Q: The target is the NFACT RNA-binding domain-containing protein from a viral metagenome, and the binder is a nanobody, numbered straight along its chain.
Target sequence: MPRIIQKYIDSLKVEIEYHVGQNAKDNIDILHTSRDNDIWFHIDGEASCHVIAKTNDIVTSNKKQLGHIVSQGAVLCKQFSKFKSAKDVPIVYTKVCNVTPTEKVGQVIATNTKIITI
Starting nanobody: QVQLVESGGGVVQPGRSLRLSCAASGSIFRINTMGWYRQAPGKQRELVASIRIIGGSTNYADSVKGRFTISRDNSKNTMYLQMNSLKPEDTAVYYCYAKYMPAYGSDEDNYEDYWGQGTQVTVSS

Co-folded model of the target and the binder:
């Protein structure tokens, strides 16, 4: 079962729902239940949990608000990984519409990706 | 898609030092580990040193422990091998390598190796 975590994003004054996979099946299930403008997160270069920010219907008015959503998703991705205590962990993210499952359960191809290092 | 370019090889006398560099370019996403292998004439390619990108843990062949140091510049996608107290038996072509994830996965069984072209290190009097 994936983790479902609510995080208050102060710049938006709302809670954003994040889904965190706990295994390969969870990681694919959270993708299949996501929508095109949700945001997907993963650690770059390492196997990790997948994180989805349920933001498809969230309207941001500026880059600062989007940045806070992304920062929180990256923190969760790192927190629930083997690298929670490591320095300078690269977290890749993109919109779910840019994420395509492969034949292997819990594995995806992602395009139009960006990195946030935490 | 990742391109690895080695530099810093050459001819040196025993007891001297060399510093090898490996620059990674192209699509540098999804790199797990970088390192150095070497191959002497008539021998199999052997691991010299490796460094994990996240966390920076290192691994060294017994034959180079205490003499060689692997490091990485996080800002330049460049890896270095400092080779001190060189011996004739260190003579080899040194290859940079990277362990790379072709796709984002949940398990650690999806990596490929990429190799540089090699740089010659010759230790002789």
């Amino acid at each position: 079962m994936p983790r479902i975590i609510q995080k208050y994003i102060d710049s938006l004054k709302v809670e954003i729902e994040y889904h965190v996979g706990q295994n390969a099946k969870d990681n694919i299930d959270i993708l299949h239940t996501s929508r095109d403008n949700d945001i997907w997160f993963h650690i770059d270069g390492e196997a990790s949990c997948h994180v989805i920010a349920k933001t498809n219907d969230i309207v941001t008015s500026n880059k600062k608000q989007l940045g806070h959503i992304v920062s929180q998703g990256a923190v969760l991705c790192k927190q629930f990984s083997k690298f929670k205590s490591a320095k300078d962990v690269p977290i890749v993210y993109t919109k779910v519409c840019n994420v395509t499952p492969t034949e292997k359960v819990g594995q995806v191809i992602a395009t139009n990706t960006k990195i946030i290092t935490i | 898609q990742v391109q690895l370019v080695e530099s810093g090889g050459g001819v040196v006398q025993p007891g001297r030092s060399l510093r090898l560099s490996c620059a990674a370019s192209g699509s540098i996403f999804r790199i797990n580990t970088m390192g150095w292998y070497r191959q002497a004439p008539g021998k199999q390619r052997e691991l010299v040193a490796s460094i994990r990108i996240i966390g920076g843990s290192t691994n060294y062949a017994d034959s180079v422990k205490g003499r060689f140091t692997i490091s990485r510049d996080n800002s330049k996608n460049t890896m270095y091998l400092q080779m001190n107290s060189l011996k004739p038996e260190d003579t080899a072509v040194y290859y940079c390598y990277a362990k790379y994830m072709p796709a984002y996965g949940s398990d650690e069984d999806n990596y490929e190796d990429y190799w540089g072209q090699g740089t010659q290190v010759t230790v002789s009097s």
Every structure and every verdict on binding here is computed, inferred from a modelled interface and not measured in a laboratory. Trial 1 is Y104L, in CDR3. How does it fare?

A: Y104L is predicted to weaken binding sharply, so the starting design remains the running best. In that design, Y104 lies against the target's W40, H42, V92 and A110, and its side chain hydrogen-bonds to the target's D44. Its backbone also pairs with the backbone of V108. With leucine, the model no longer settles on a reliable arrangement, so there are no new contacts to read. A likely reason is that leucine is greasy but has neither the aromatic ring nor the hydroxyl, and this pocket mixes aromatic, greasy and polar residues.

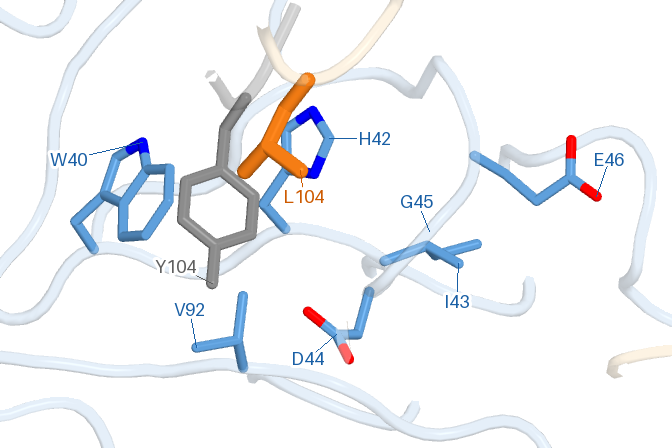
Y104L, with the old side chain gray, the new one orange and the target's residues blue, including W40, H42, D44 and V92; the variant is laid onto the earlier design's pose. Only one of the repeated predictions is pictured each time, with dashes for its possible hydrogen bonds; the discussion ignores those that don't recur across predictions.

Q: Trial 2 goes further along CDR3, to Y111R. What does arginine do there?

A: It is predicted to weaken binding by a wide margin, and Y111 stays. The tyrosine makes only light contact with the target's G45, E46 and A47. An arginine might be expected to suit the acidic E46, yet the variant's predicted pose is too uncertain to show any such pairing. Perhaps the long, charged chain is a poor replacement for an aromatic ring beside G45 and A47, which offer it no charge to pair with.

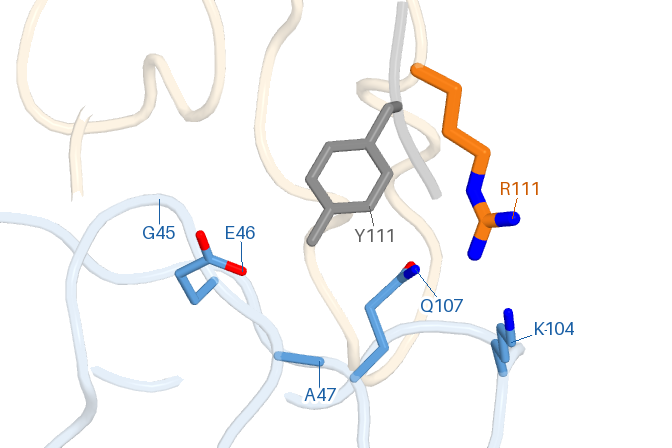
Y111R near the target's G45, E46, A47, K104 and Q107, with the variant laid onto the earlier design's pose.

Q: Trial 3 keeps to the same position but removes the side chain altogether: Y111G.

A: Again binding is predicted to weaken greatly, and the running best does not change. Glycine gives up the light contact with the target's G45, E46 and A47, and the modelled complex becomes unreliable. Glycine also makes a loop more flexible, which may matter here, since the lost contacts alone look too slight to account for so large a drop.

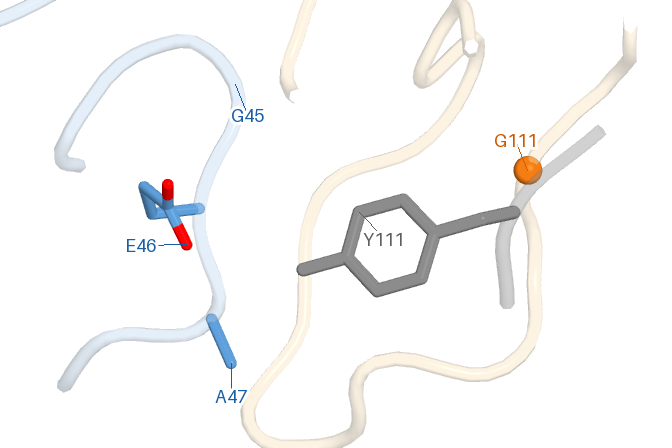
Y111G beside the target's G45, E46 and A47.

Q: Trial 4 makes three changes at once: I31L in CDR1, with D109F and N110S in CDR3. So I31L+D109F+N110S, against the starting design.

A: Together they are predicted to weaken binding, though less drastically than the single mutations so far. The trio is dropped. Before the change, D109 forms a salt bridge with the target's K104, while I31 grazes G45 and N110 grazes K104 and Q107. None of the three replacements has a dependable position in the model. Phenylalanine carries no charge, so it cannot keep the salt bridge, and that is a plausible part of the loss. Still, the three mutations came together, and this trial cannot divide the blame.

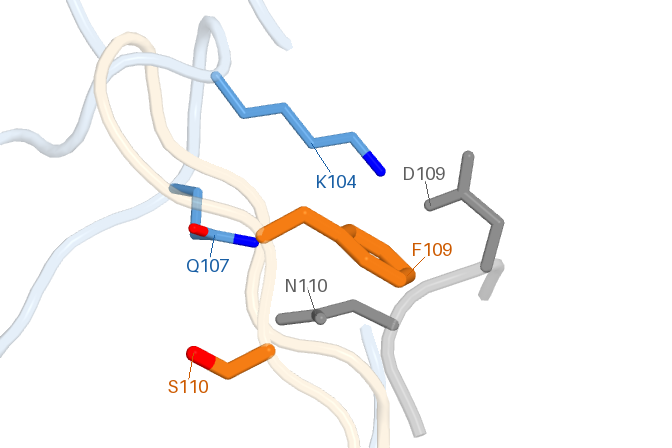
D109F and N110S near the target's K104 and Q107, with the variant laid onto the earlier design's pose.

Q: Trial 5 is A103V, in the middle of CDR3. It adds only a little bulk.

A: Even so, A103V is predicted to weaken binding severely, and A103 is kept. The alanine rests against the target's Q107. Once valine replaces it, the model offers no trustworthy contacts. Valine's extra bulk is greasy and branched, which may sit poorly beside the polar Q107.

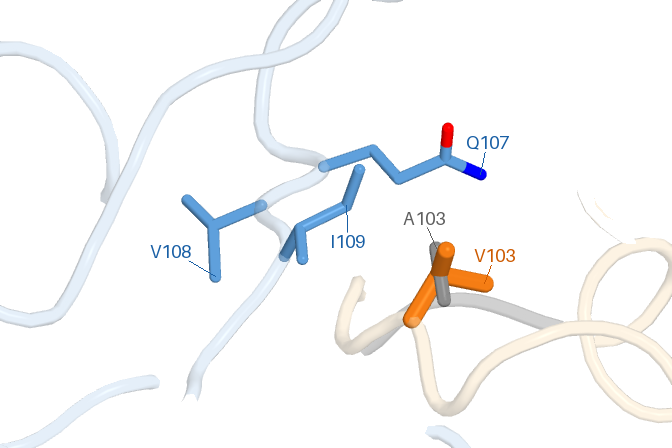
A103V near the target's Q107, V108 and I109.

Q: Then perhaps less is better. Trial 6 is A103G.

A: Less is no better: A103G, too, is predicted to weaken binding heavily, and alanine holds its place. The small contact with the target's Q107 goes, and the predicted complex loses its definition. Glycine has no side chain to offer Q107 and leaves the loop freer to move, either of which could contribute.

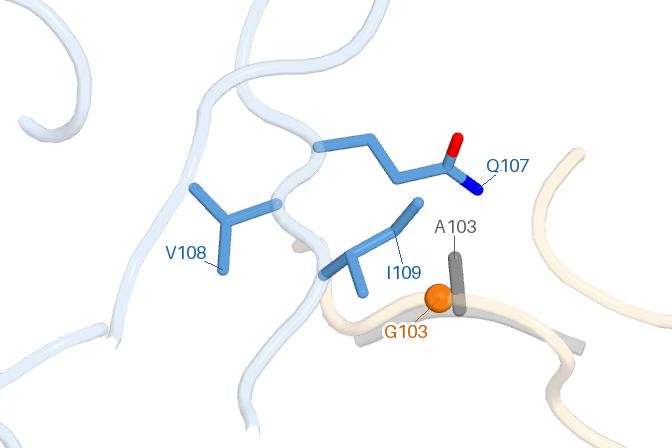
A103G near the target's Q107, V108 and I109.

Q: Trial 7 tries a larger greasy residue at the same place, A103I.

A: Binding is predicted to weaken by a large amount here as well, so the starting design is still the running best. Isoleucine could in principle reach more of the surface than alanine's contact with the target's Q107, but no confident arrangement emerges to show it doing so. As with valine, a branched, greasy side chain may be a poor partner for a polar glutamine.

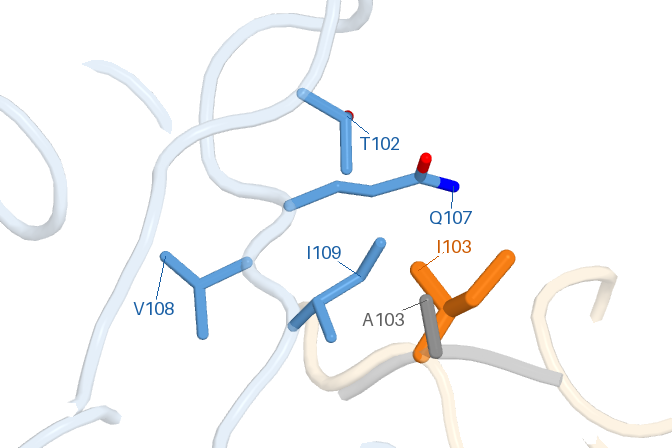
A103I near the target's T102, Q107, V108 and I109.

Q: Trial 8 returns to position 109, this time alone: D109W.

A: D109W is predicted to weaken binding strongly, and the aspartate stays. Here the effect belongs to one mutation. D109 pairs its negative charge with the positive charge of the target's K104, and tryptophan cannot. The variant's pose is too poorly defined to show what the large ring does instead, but losing that charge pair is a reasonable explanation.

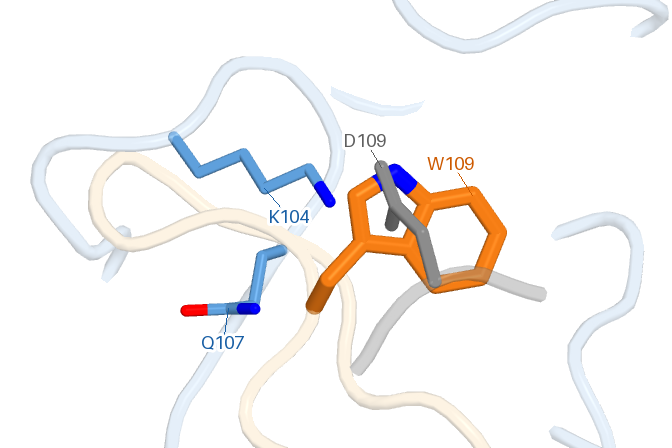
D109W near the target's K104 and Q107, with the variant laid onto the earlier design's pose.

Q: Trial 9 goes back to position 103 with an aromatic residue, A103Y.

A: A103Y is predicted to strengthen binding, and it becomes the running best. Where alanine touched only the target's Q107, the tyrosine lies against T102, Q107 and I109. Elsewhere in the loop, the binder's D107 gains a salt bridge with the target's K104. The inference is that a broad ring with a polar hydroxyl can cover this mixed patch, greasy at I109 and polar at T102 and Q107, in a way the smaller or purely greasy residues do not.

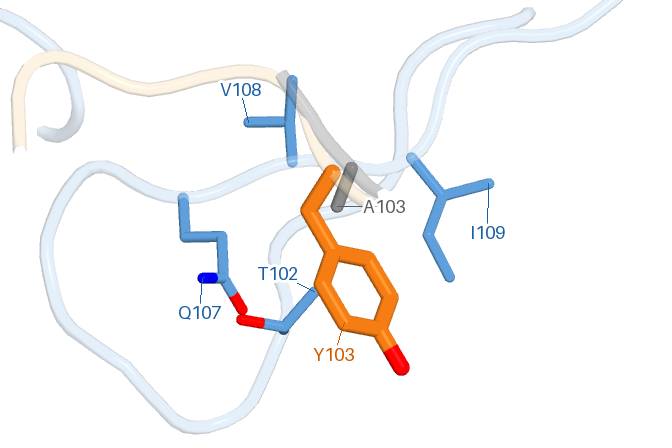
A103Y near the target's T102, Q107, V108 and I109.

Q: With Y103 carried forward, trial 10 is G105E. This puts a negative charge where there was no side chain.

A: G105E is predicted to strengthen binding further, and the design with both Y103 and E105 is now the running best. The backbone at 105 keeps its hydrogen bonds to the target's H42 and S48. The new side chain adds a salt bridge with K104, a hydrogen bond to Q107 and contact with A47. There are costs: D107 gives up its salt bridge with K104, and E108 loses its own with K82. F29, in CDR1, meanwhile reaches V92 and T113 as well as I115. An acid placed near a lysine is a sensible match, and the gains seem to outweigh the losses.

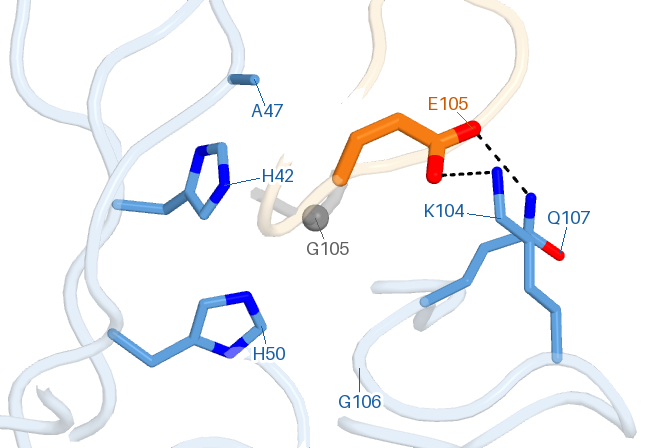
G105E near the target's H42, A47, K104 and Q107.

Q: Trial 11 changes three positions in that design: F29H+E105S+D109I. It gives up the new glutamate.

A: The combination is nevertheless predicted to strengthen binding, and all three mutations are carried forward. On paper much is lost. H29 touches only the target's I115, without V92 and T113, and S105 keeps the backbone hydrogen bonds to H42 and S48 but not the glutamate's salt bridge. Y103 now touches only Q107. On the other side, I109 rests on A47, and the side chain of Y111 hydrogen-bonds to the backbone of G45. In the previous design D109 sat near the target's E46, like charge facing like, and no longer paired with K104. Removing that repulsion may help, but no trial separates the three mutations.

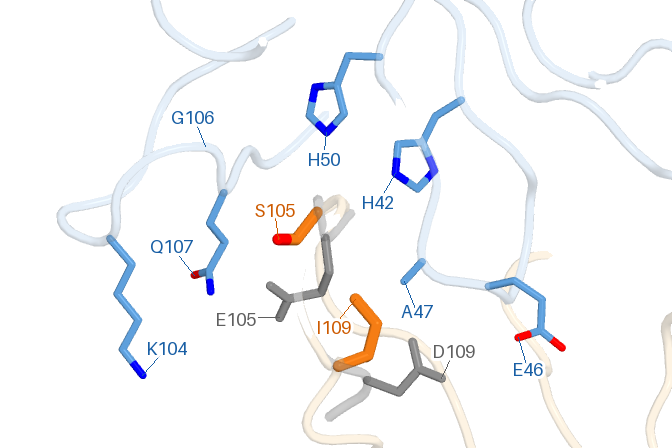
E105S and D109I near the target's H42, E46, A47, K104 and Q107.

Q: Trial 12 tests position 103 again in this new background, with Y103T.

A: Y103T is predicted to weaken binding dramatically, so Y103 stays. Threonine still touches the target's Q107 and even gains a hydrogen bond to it. H29 moves against D44, while R30 loses its backbone hydrogen bond to that same residue. One added hydrogen bond evidently doesn't make up for the missing tyrosine, perhaps because threonine is much smaller and has no ring.

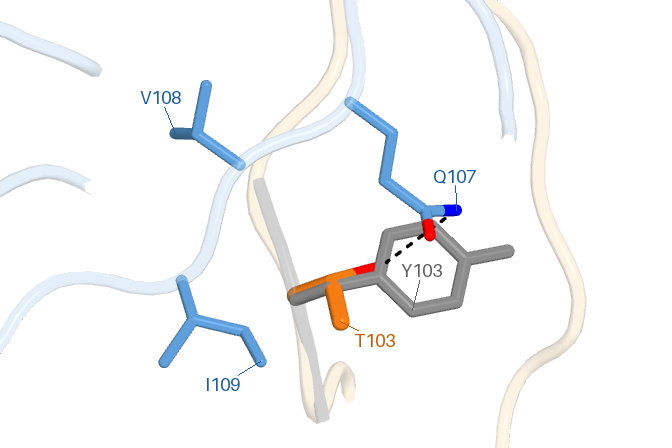
Y103T near the target's Q107, V108 and I109.

Q: Trial 13 is S105G, which restores the original glycine at 105 but leaves everything else in place.

A: Binding is predicted to weaken markedly, and S105 is retained. The listed contacts do not explain it: the backbone hydrogen bonds to the target's H42 and S48 are the same with either residue, and the serine side chain shows no contact of its own. Glycine's greater flexibility might loosen the loop, but that is only a guess.

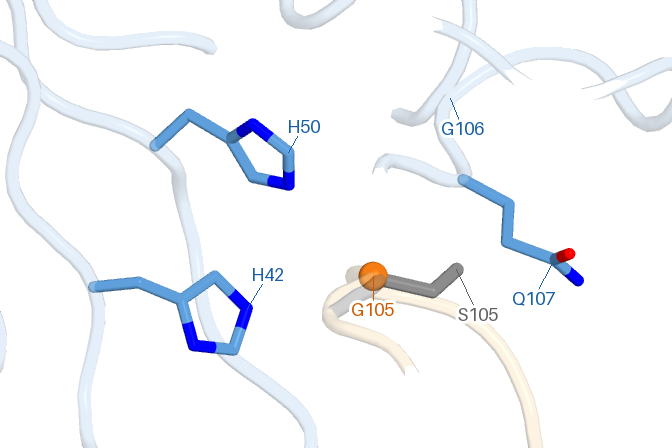
S105G near the target's H42, H50, G106 and Q107.

Q: Trial 14 is another set of three: H29Y+M101S+S106F.

A: As a set they are predicted to weaken binding, though not as severely as the previous two mutations, and none is kept. Some contacts actually grow. Y29 reaches the target's T113 as well as I115, and F106 spreads over Q22, N23, A24, N27 and C49. Against that, S101 has no steady contact where M101 lay on D44, G45 and E46, and the hydrogen bond from S106 to N27 is gone. Losing the methionine's bulk may be part of the cost, but the trial cannot isolate it. More contacts do not guarantee a better prediction.

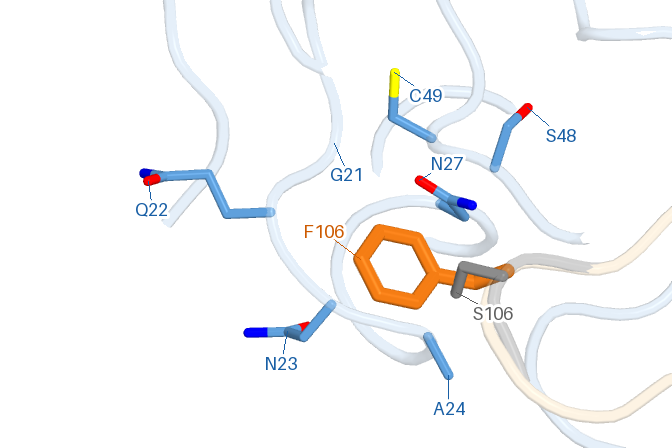
S106F near the target's Q22, N23, A24, N27 and C49.

Q: Trial 15 is Y103S, on the same running best.

A: Y103S is predicted to weaken binding severely, and the running best stands. Like threonine, serine touches the target's Q107 and hydrogen-bonds to it. Y104 gains a hydrogen bond to D44 but leaves V108, and both R30's backbone bond to D44 and Y111's bond to G45 disappear. A small polar side chain again seems unable to replace the tyrosine's broad ring.

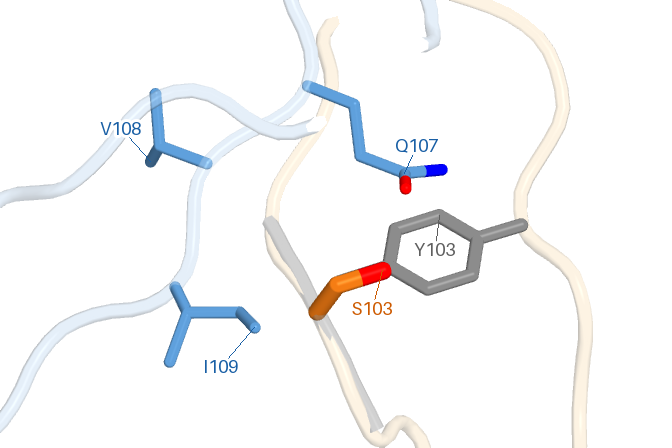
Y103S near the target's Q107, V108 and I109.

Q: Which design comes out on top overall?

A: It is the one from trial 11, which differs from the start by F29H, A103Y, G105S and D109I. Its binding is predicted to be far stronger than the starting design's, and its modelled interface is confident.
Final nanobody: QVQLVESGGGVVQPGRSLRLSCAASGSIHRINTMGWYRQAPGKQRELVASIRIIGGSTNYADSVKGRFTISRDNSKNTMYLQMNSLKPEDTAVYYCYAKYMPYYSSDEINYEDYWGQGTQVTVSS

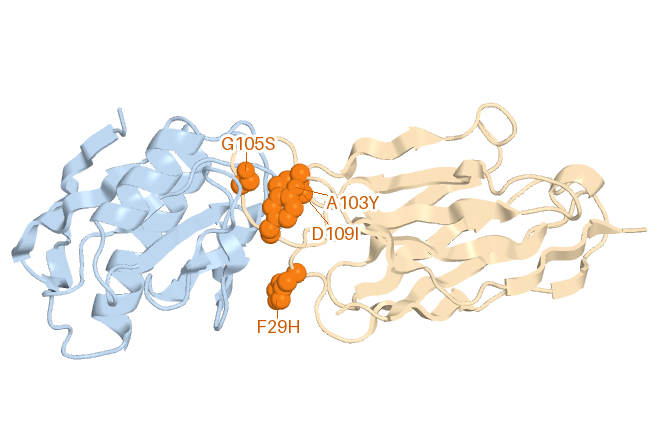
The whole final complex, with the target pale blue, the binder pale orange and the side chains that differ from the start shown as orange spheres.

Q: What, then, does this target want from a binder?

A: The predictions favor a CDR3 built around tyrosines. Y104 fills the pocket of W40, H42, V92, V108 and A110, and leucine fails there. At 103 tyrosine is favored over everything tried: glycine, alanine, valine, isoleucine, serine and threonine. A hydrogen bond to Q107 is not enough on its own. Y111 should also stay, since both arginine and glycine do badly.

At 105 the backbone does the steady work, bonding to H42 and S48, and a side chain is favored over glycine. Glutamate beat glycine in one background and serine beat it in another, but the two were never compared alone. Position 109 depends on its surroundings. Aspartate suits it while paired with K104, tryptophan does not, and isoleucine appears only in a successful group, so its own share is unknown. The same doubt covers histidine at 29.

Around this core, the final model has R52 in a salt bridge with E46, N32 bonding to G45 and E46, and I54 resting on E46, F83, V89 and P90. None of these three was tested, so keeping them is a cautious choice and not a proven need. What to avoid is clearer: trimming the CDR3 tyrosines, returning 105 to glycine, and judging a mutation by its number of contacts alone.